# Fitting a nanobody to L-dopachrome isomerase

How does a binder grip a surface where small side chains and hydrophobic patches lie among lysines and polar backbone? This site on L-dopachrome isomerase, from a Verrucomicrobiota bacterium, poses that problem across helices and loops: a nanobody must cover nonpolar atoms without leaving polar ones buried and unpaired. All structures and outcomes here are computed predictions, and real binding may differ.

The target sequence: MPYLLIRTNRQISEAEQSSLLAEASQIVATSLAKPEKYVMVGYEPTSALVFDSKPDPAVFLDLRSIGIPEPARKTIAGALAKCMVERLDVSADRVYLVMTDVPAKHWGQGETTFG

The starting nanobody: QVQLVESGGGLVQAGGSLRLSCAASGFTIIYSIIHWYRQAPGKEREWVAAIITVVGYAHYADSVKGRFTISRDNAKNTVYLQMNSLKPEDTAVYYCNVKRSEHPDDTEDYWGQGTQVTVSA

Backbone model:
Amino acid sequence: MPYLLIRTNRQISEAEQSSLLAEASQIVATSLAKPEKYVMVGYEPTSALVFDSKPDPAVFLDLRSIGIPEPARKTIAGALAKCMVERLDVSADRVYLVMTDVPAKHWGQGETTFG
Amino acid sequence: QVQLVESGGGLVQAGGSLRLSCAASGFTIIYSIIHWYRQAPGKEREWVAAIITVVGYAHYADSVKGRFTISRDNAKNTVYLQMNSLKPEDTAVYYCNVKRSEHPDDTEDYWGQGTQVTVSA
């Protein structure tokens, strides 16, 4: 059950947001070997983001999933970073990703959990 | 039935090249992450490379970076590993692997039977 949150100080149009979210969803689903119907991706722009004491374009990615296999992690990170560079016009060295592997019983859906 | 079949292994002299194939059946590779692993006798299975087939993004182990190239042909449902500048330490059985799931909390690994690569000095 993957969730990706894209936090950035880059404002983009609604059409650009739709394209970004669609590509990110495909990368996450494919990379984690999860059906895309279970993938959630959010775009969360903010005017107040600083990295290296600079307000220049930056992206913080928060990926949570039931299972993030060890061999895939660097590949996922690279693919998502490339996506952010191309679609948000940010430098790769200002894109950061945190990955959290979540036990199924800690993931709720509706009135139940997956575990 | 999900199956992966490796081919293209053989005996080659150091400095030579081989191209391995991983032919998939029972699923389409276009929405997959495909890995190559290798295992030398008496050693643990070692990750070599991966490709995210939908976008073509590839990643490599440091030991093979610059010498090996992973690629895919979605129309042939096949992933390739082009191995150049081969060294004796590349001698191993090479396996391809895919993870698949129909549920958000369950993932299965699928492995091929492997193909032998032997690099002579």

Numbering is sequential along each chain, not an antibody scheme. CDR1, CDR2 and CDR3 are the nanobody's binding loops. Each step modifies the running best and is compared with it.

## 1. Two tyrosines

What happens if we change the binder's histidine 59 to tyrosine and arginine 100 to tyrosine? The result is a poorer predicted binder. His59 in CDR2 rests against target Lys74 and Thr75, while Arg100 in CDR3 only grazes target Ala33. The variant cannot be placed reliably, so its contacts offer no explanation.

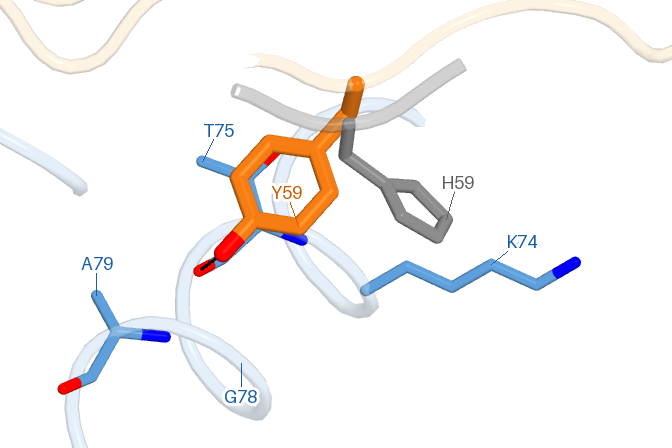
Histidine 59 to tyrosine, old side chain gray and new orange, with target Lys74, Thr75, Gly78 and Ala79 in blue. Only one of the repeated predictions is pictured each time, with dashes for its possible hydrogen bonds; some don't hold up in repeat predictions, and the text doesn't count them.

## 2. Neighbors in CDR3

How about proline 104 to valine with aspartate 105 to tryptophan? This too is a poorer predicted binder, with no dependable placement. Pro104 lies against target Met1, Tyr38 and Phe114, its backbone hydrogen-bonding to Met1 and Lys34, while Asp105 meets target Ile66. Losing the ring or adding bulk may disturb this fit.

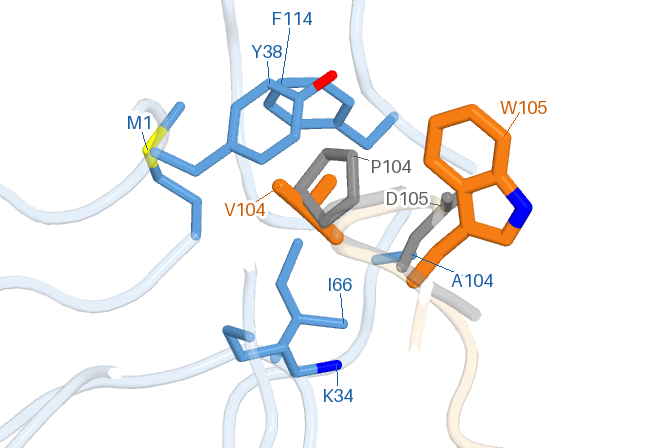
Proline 104 to valine and aspartate 105 to tryptophan, with target Met1, Tyr38, Ile66 and Phe114.

## 3. An isomer and an amide

What follows from isoleucine 33 to leucine and histidine 103 to asparagine? We get a much better predicted binder, the new running best. In CDR1, Leu33 keeps target Ser31 and Ala72 but releases Thr75, and framework Trp47 leaves target Pro71. Position 103 stays peripheral. These contacts do not explain the gain.

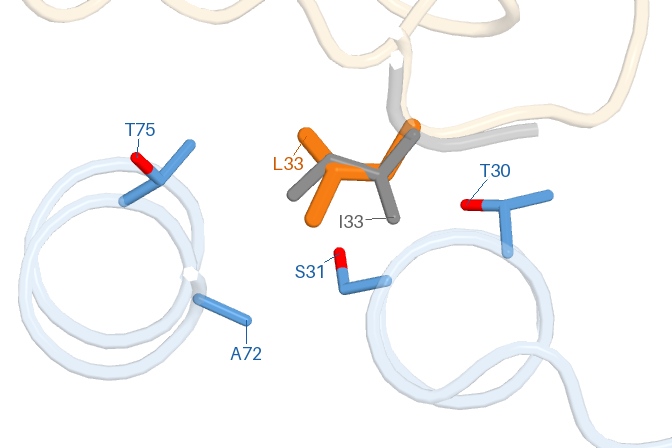
Isoleucine 33 to leucine, with target Thr30, Ser31, Ala72 and Thr75.

## 4. A charge in CDR2

And tyrosine 57 to arginine with asparagine 103 to threonine? The design is a far poorer predicted binder, its position uncertain. Tyr57 spans target Thr75, Gly78, Ala79 and Lys82. A ring plausibly suits that helical patch, whereas arginine brings positive charge toward a lysine.

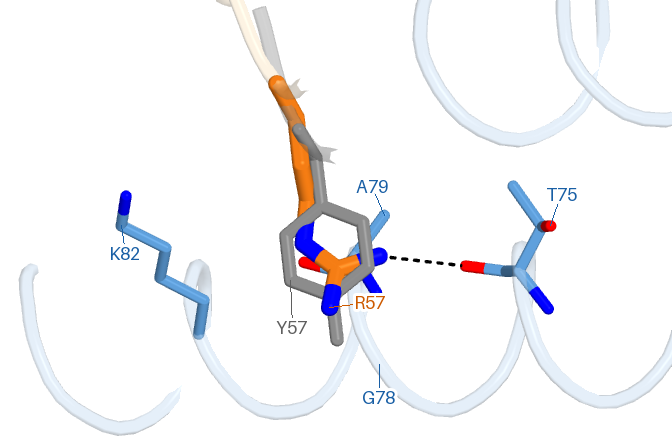
Tyrosine 57 to arginine, with target Thr75, Gly78, Ala79 and Lys82.

## 5. Redistributing polarity

Where do tyrosine 31 to asparagine and aspartate 105 to isoleucine lead? To a better predicted binder, so both carry forward. Asn31 merely brushes target Thr30, where tyrosine sits snugly. Ile105 keeps target Ile66, adds Phe114 and gains a backbone hydrogen bond to Lys34. Hydrocarbon probably suits those two nonpolar neighbors better than a carboxylate does.

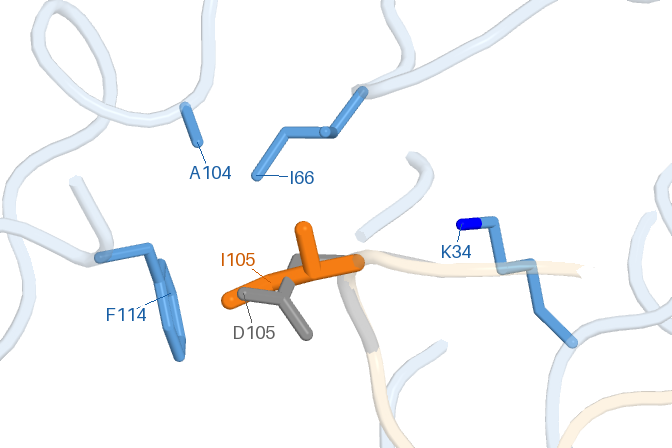
Aspartate 105 to isoleucine, with target Lys34, Ile66, Ala104 and Phe114.

## 6. Polar groups in CDR3

What of serine 101 to threonine and proline 104 to glutamine? Together they make a poorer predicted binder. Thr101 gains a hydrogen bond to target Ala33's backbone, and Gln104 one to target Tyr38. But the binder's backbone loses its bonds to target Met1 and Lys34, which may matter more.

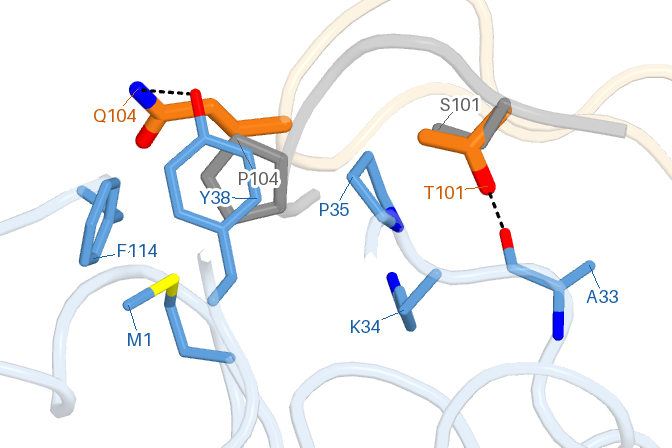
Proline 104 to glutamine and serine 101 to threonine, with target Met1, Ala33, Lys34 and Tyr38.

## 7. Changes across two loops

Suppose we change valine 54 to tryptophan, serine 101 to arginine and proline 104 to threonine? A far poorer predicted binder results, with no trustworthy placement. Val54 nestles against target Gln26 and Thr30, where tryptophan may not fit, though either CDR3 change could be responsible.

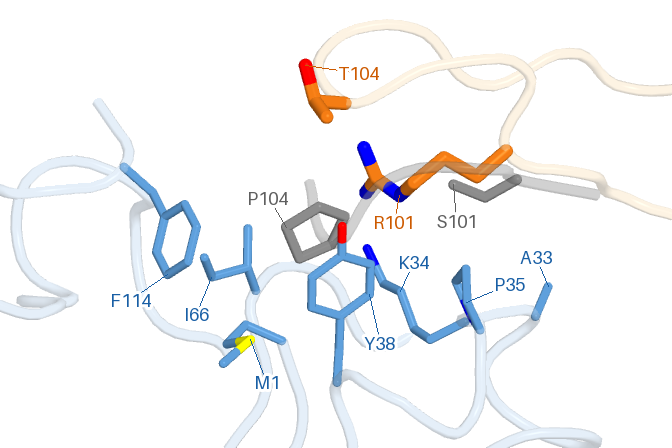
Proline 104 to threonine and serine 101 to arginine, laid onto the earlier design's pose, with target Met1, Ala33, Pro35 and Tyr38.

## 8. An acid, a thioether and a hydroxyl

How do asparagine 31 to aspartate, leucine 33 to methionine and serine 101 to threonine fare? The variant is a poorer predicted binder. Met33 adds target Thr75, Thr101 meets target Lys34, and Asp31 stays marginal. Binder Ile52 loses target Thr30, perhaps offsetting those additions.

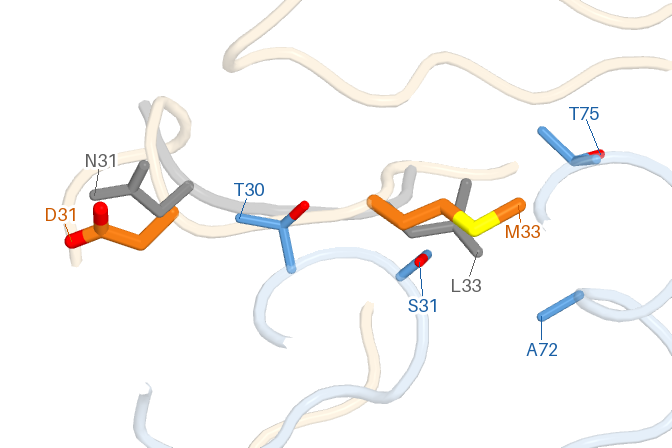
Leucine 33 to methionine and asparagine 31 to aspartate, with target Thr30, Ser31, Ala72 and Thr75.

## 9. Enlarging small residues

What comes of serine 32 to leucine and alanine 50 to threonine? A much poorer predicted binder. Position 32 still just skims target Thr30, while Thr50 in CDR2 draws closer to target Thr75. Binder Ile105 loses target Ile66, suggesting that added bulk shifts the fit elsewhere.

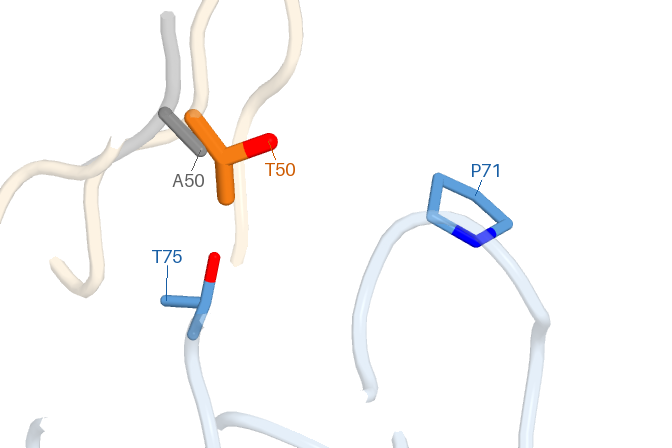
Alanine 50 to threonine, with target Pro71 and Thr75.

## 10. Trading valine and proline

What if we change valine 55 to proline and proline 104 to valine? This is a far poorer predicted binder. Pro55 keeps target Ile27, and Val104 keeps proline's packing but loses the backbone bond to target Met1. Hydrogen bonds from binder His59 and Ile105 also vanish, so altered backbone shape may be the cost.

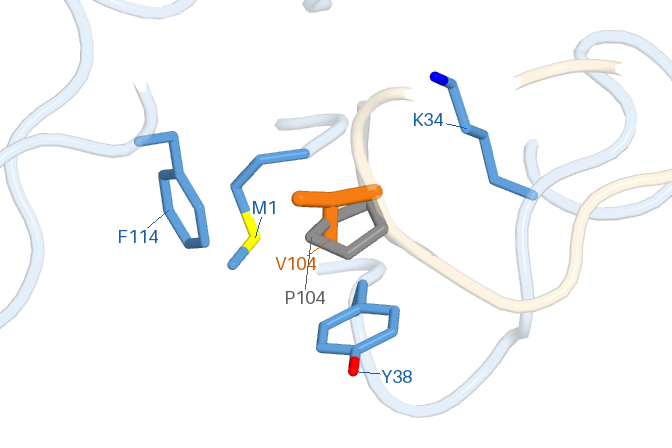
Proline 104 to valine, with target Met1, Lys34, Tyr38 and Phe114.

## 11. Longer side chains

And alanine 50 to arginine with serine 101 to methionine? The pair yields a much poorer predicted binder. Light touches become close ones: Arg50 hydrogen-bonds to target Thr75 and Pro71's backbone, and Met101 covers target Ala33 through Pro35. Yet backbone bonds from Pro104 to target Met1 and Ile105 to target Lys34 disappear, as though the longer chains displace CDR3.

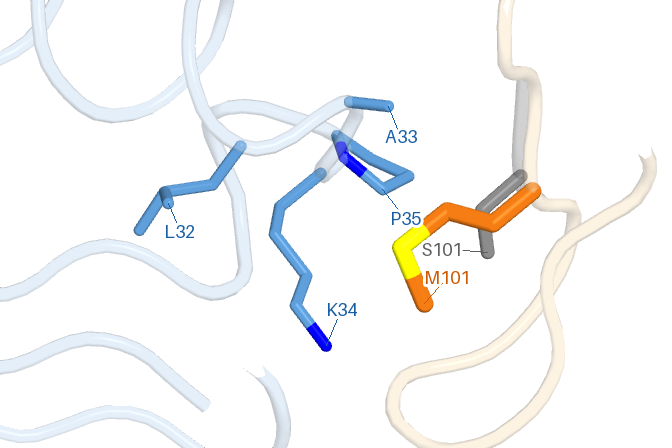
Serine 101 to methionine, with target Leu32, Ala33, Lys34 and Pro35.

## 12. Two amides

How does the design take proline 104 to glutamine and threonine 107 to asparagine? It becomes a poorer predicted binder. Gln104 retains the backbone bonds this time but no longer packs against target Met1, and binder Ile105 loses target Ile66. Asn107 remains peripheral. Those bonds alone seem insufficient.

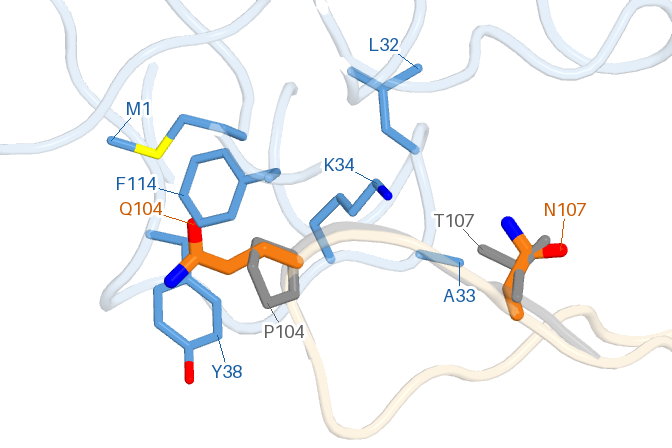
Proline 104 to glutamine and threonine 107 to asparagine, with target Met1, Leu32, Lys34 and Tyr38.

## 13. A hydroxyl and an amine

What do valine 54 to serine and asparagine 103 to lysine give? A far poorer predicted binder. Ser54 keeps target Gln26 but loses Thr30, and Lys103, like asparagine, grazes target Lys34. Lost packing or charge repulsion could each contribute.

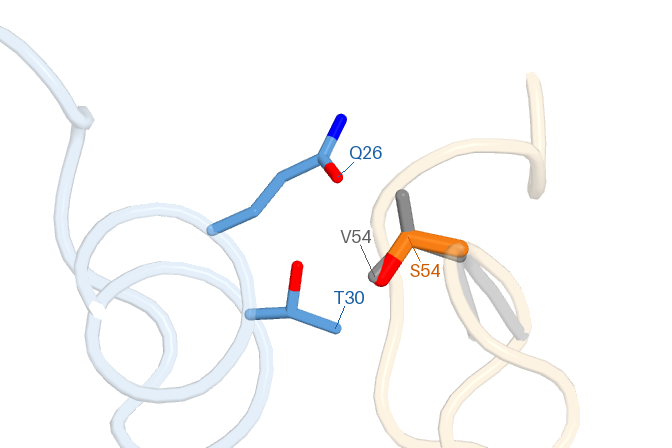
Valine 54 to serine, with target Gln26 and Thr30.

## 14. Two rings and an acid

Now what about valine 55 to phenylalanine, asparagine 103 to proline and threonine 107 to glutamate? The combination is a much poorer predicted binder and cannot be placed with confidence. Phenylalanine might crowd target Ile27, where Val55 rests, but the cause is unresolved.

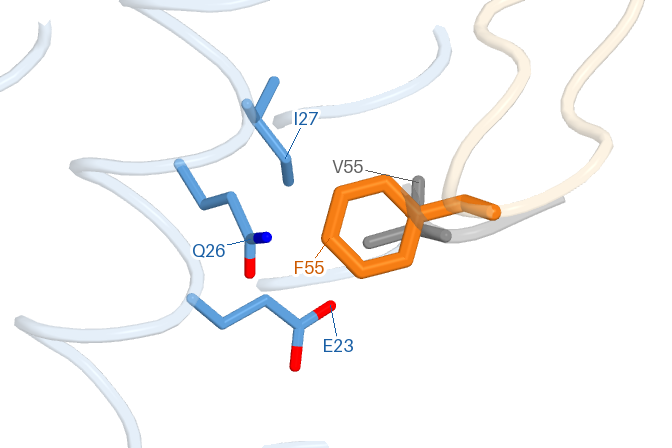
Valine 55 to phenylalanine, with target Glu23, Gln26 and Ile27.

## 15. Resizing CDR2 side chains

Where do valine 54 to isoleucine and tyrosine 57 to asparagine leave us? With a far poorer predicted binder. Ile54, though larger, only brushes target Gln26 and Thr30, and Asn57 retains just target Ala79 from tyrosine's patch. Binder Val55 also leaves target Ile27, so CDR2 appears to loosen broadly.

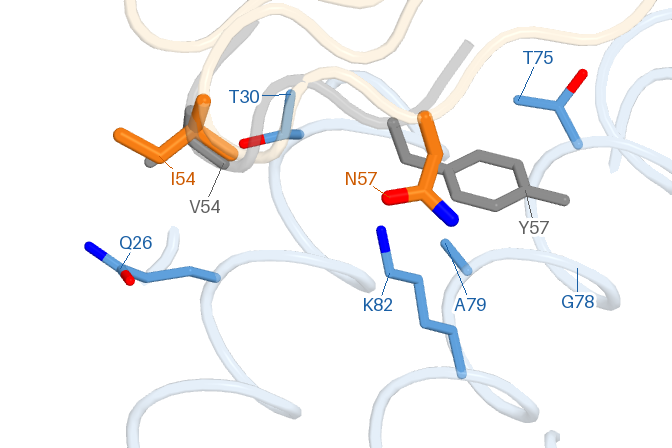
Tyrosine 57 to asparagine and valine 54 to isoleucine, with target Gln26, Thr30, Thr75 and Ala79.

## 16. Compact side chains

What happens with isoleucine 30 to serine, serine 101 to proline and threonine 107 to alanine? The design is a better predicted binder and becomes the running best. Pro101 settles against target Ala33, Lys34 and Pro35, a loop serine hardly reaches. Binder Lys99 gains target Ala33, although Pro104 loses target Phe114. Position 30 has no steady contact and 107 little, so proline's packing and rigidity are a plausible, unisolated cause.

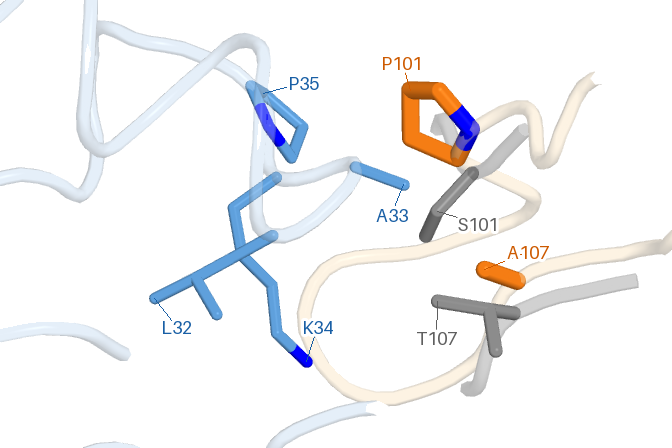
Serine 101 to proline and threonine 107 to alanine, with target Leu32, Ala33, Lys34 and Pro35.

## 17. Sulfur and imidazole

How about leucine 33 to methionine with tyrosine 57 to histidine? This is a much poorer predicted binder. Met33 again adds target Thr75. His57 hydrogen-bonds to target Ala79's backbone but gives up Thr75 and Lys82, and binder His59 loses its hydrogen bond to target Thr75. The smaller ring probably covers too little helix.

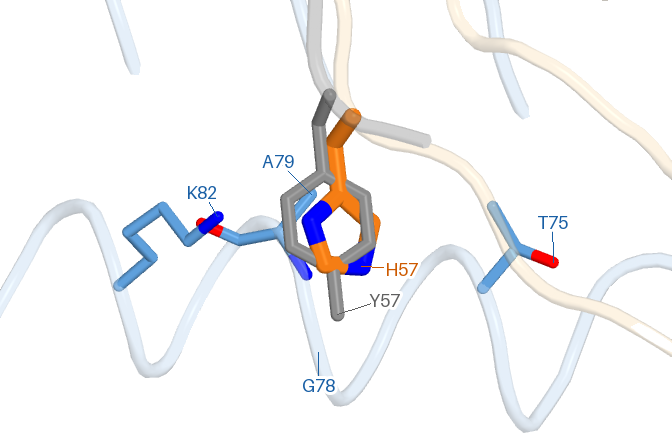
Tyrosine 57 to histidine, with target Thr75, Gly78, Ala79 and Lys82.

## What this target wants

The overall best comes from step 16 and includes the changes of steps 3 and 5. It is a far better predicted binder than the start, with a confidently modelled interface.

Its sequence: QVQLVESGGGLVQAGGSLRLSCAASGFTISNSLIHWYRQAPGKEREWVAAIITVVGYAHYADSVKGRFTISRDNAKNTVYLQMNSLKPEDTAVYYCNVKRPENPIDAEDYWGQGTQVTVSA

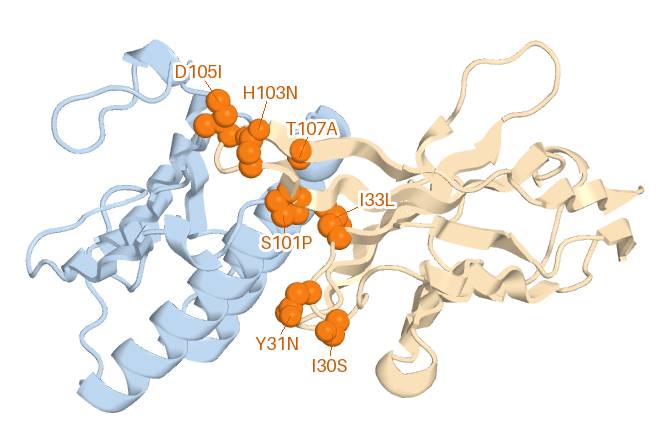
The final complex, target pale blue and binder pale orange, with side chains that differ from the start as orange spheres.

Because changes always come in groups, single-position preferences are inferences. Against the target's helices, the predictions favor leucine at binder position 33, compact valines at 54 and 55, a broad tyrosine ring at 57, and histidine at 59 hydrogen-bonding to target Thr75. Against its loops, they favor prolines at binder positions 101 and 104, and a hydrophobic isoleucine at 105 whose backbone bonds to target Lys34.

They disfavor designs that replace binder Tyr57, Pro104 or either valine, enlarge Ala50, or gain side-chain hydrogen bonds at the expense of existing packing and backbone bonds.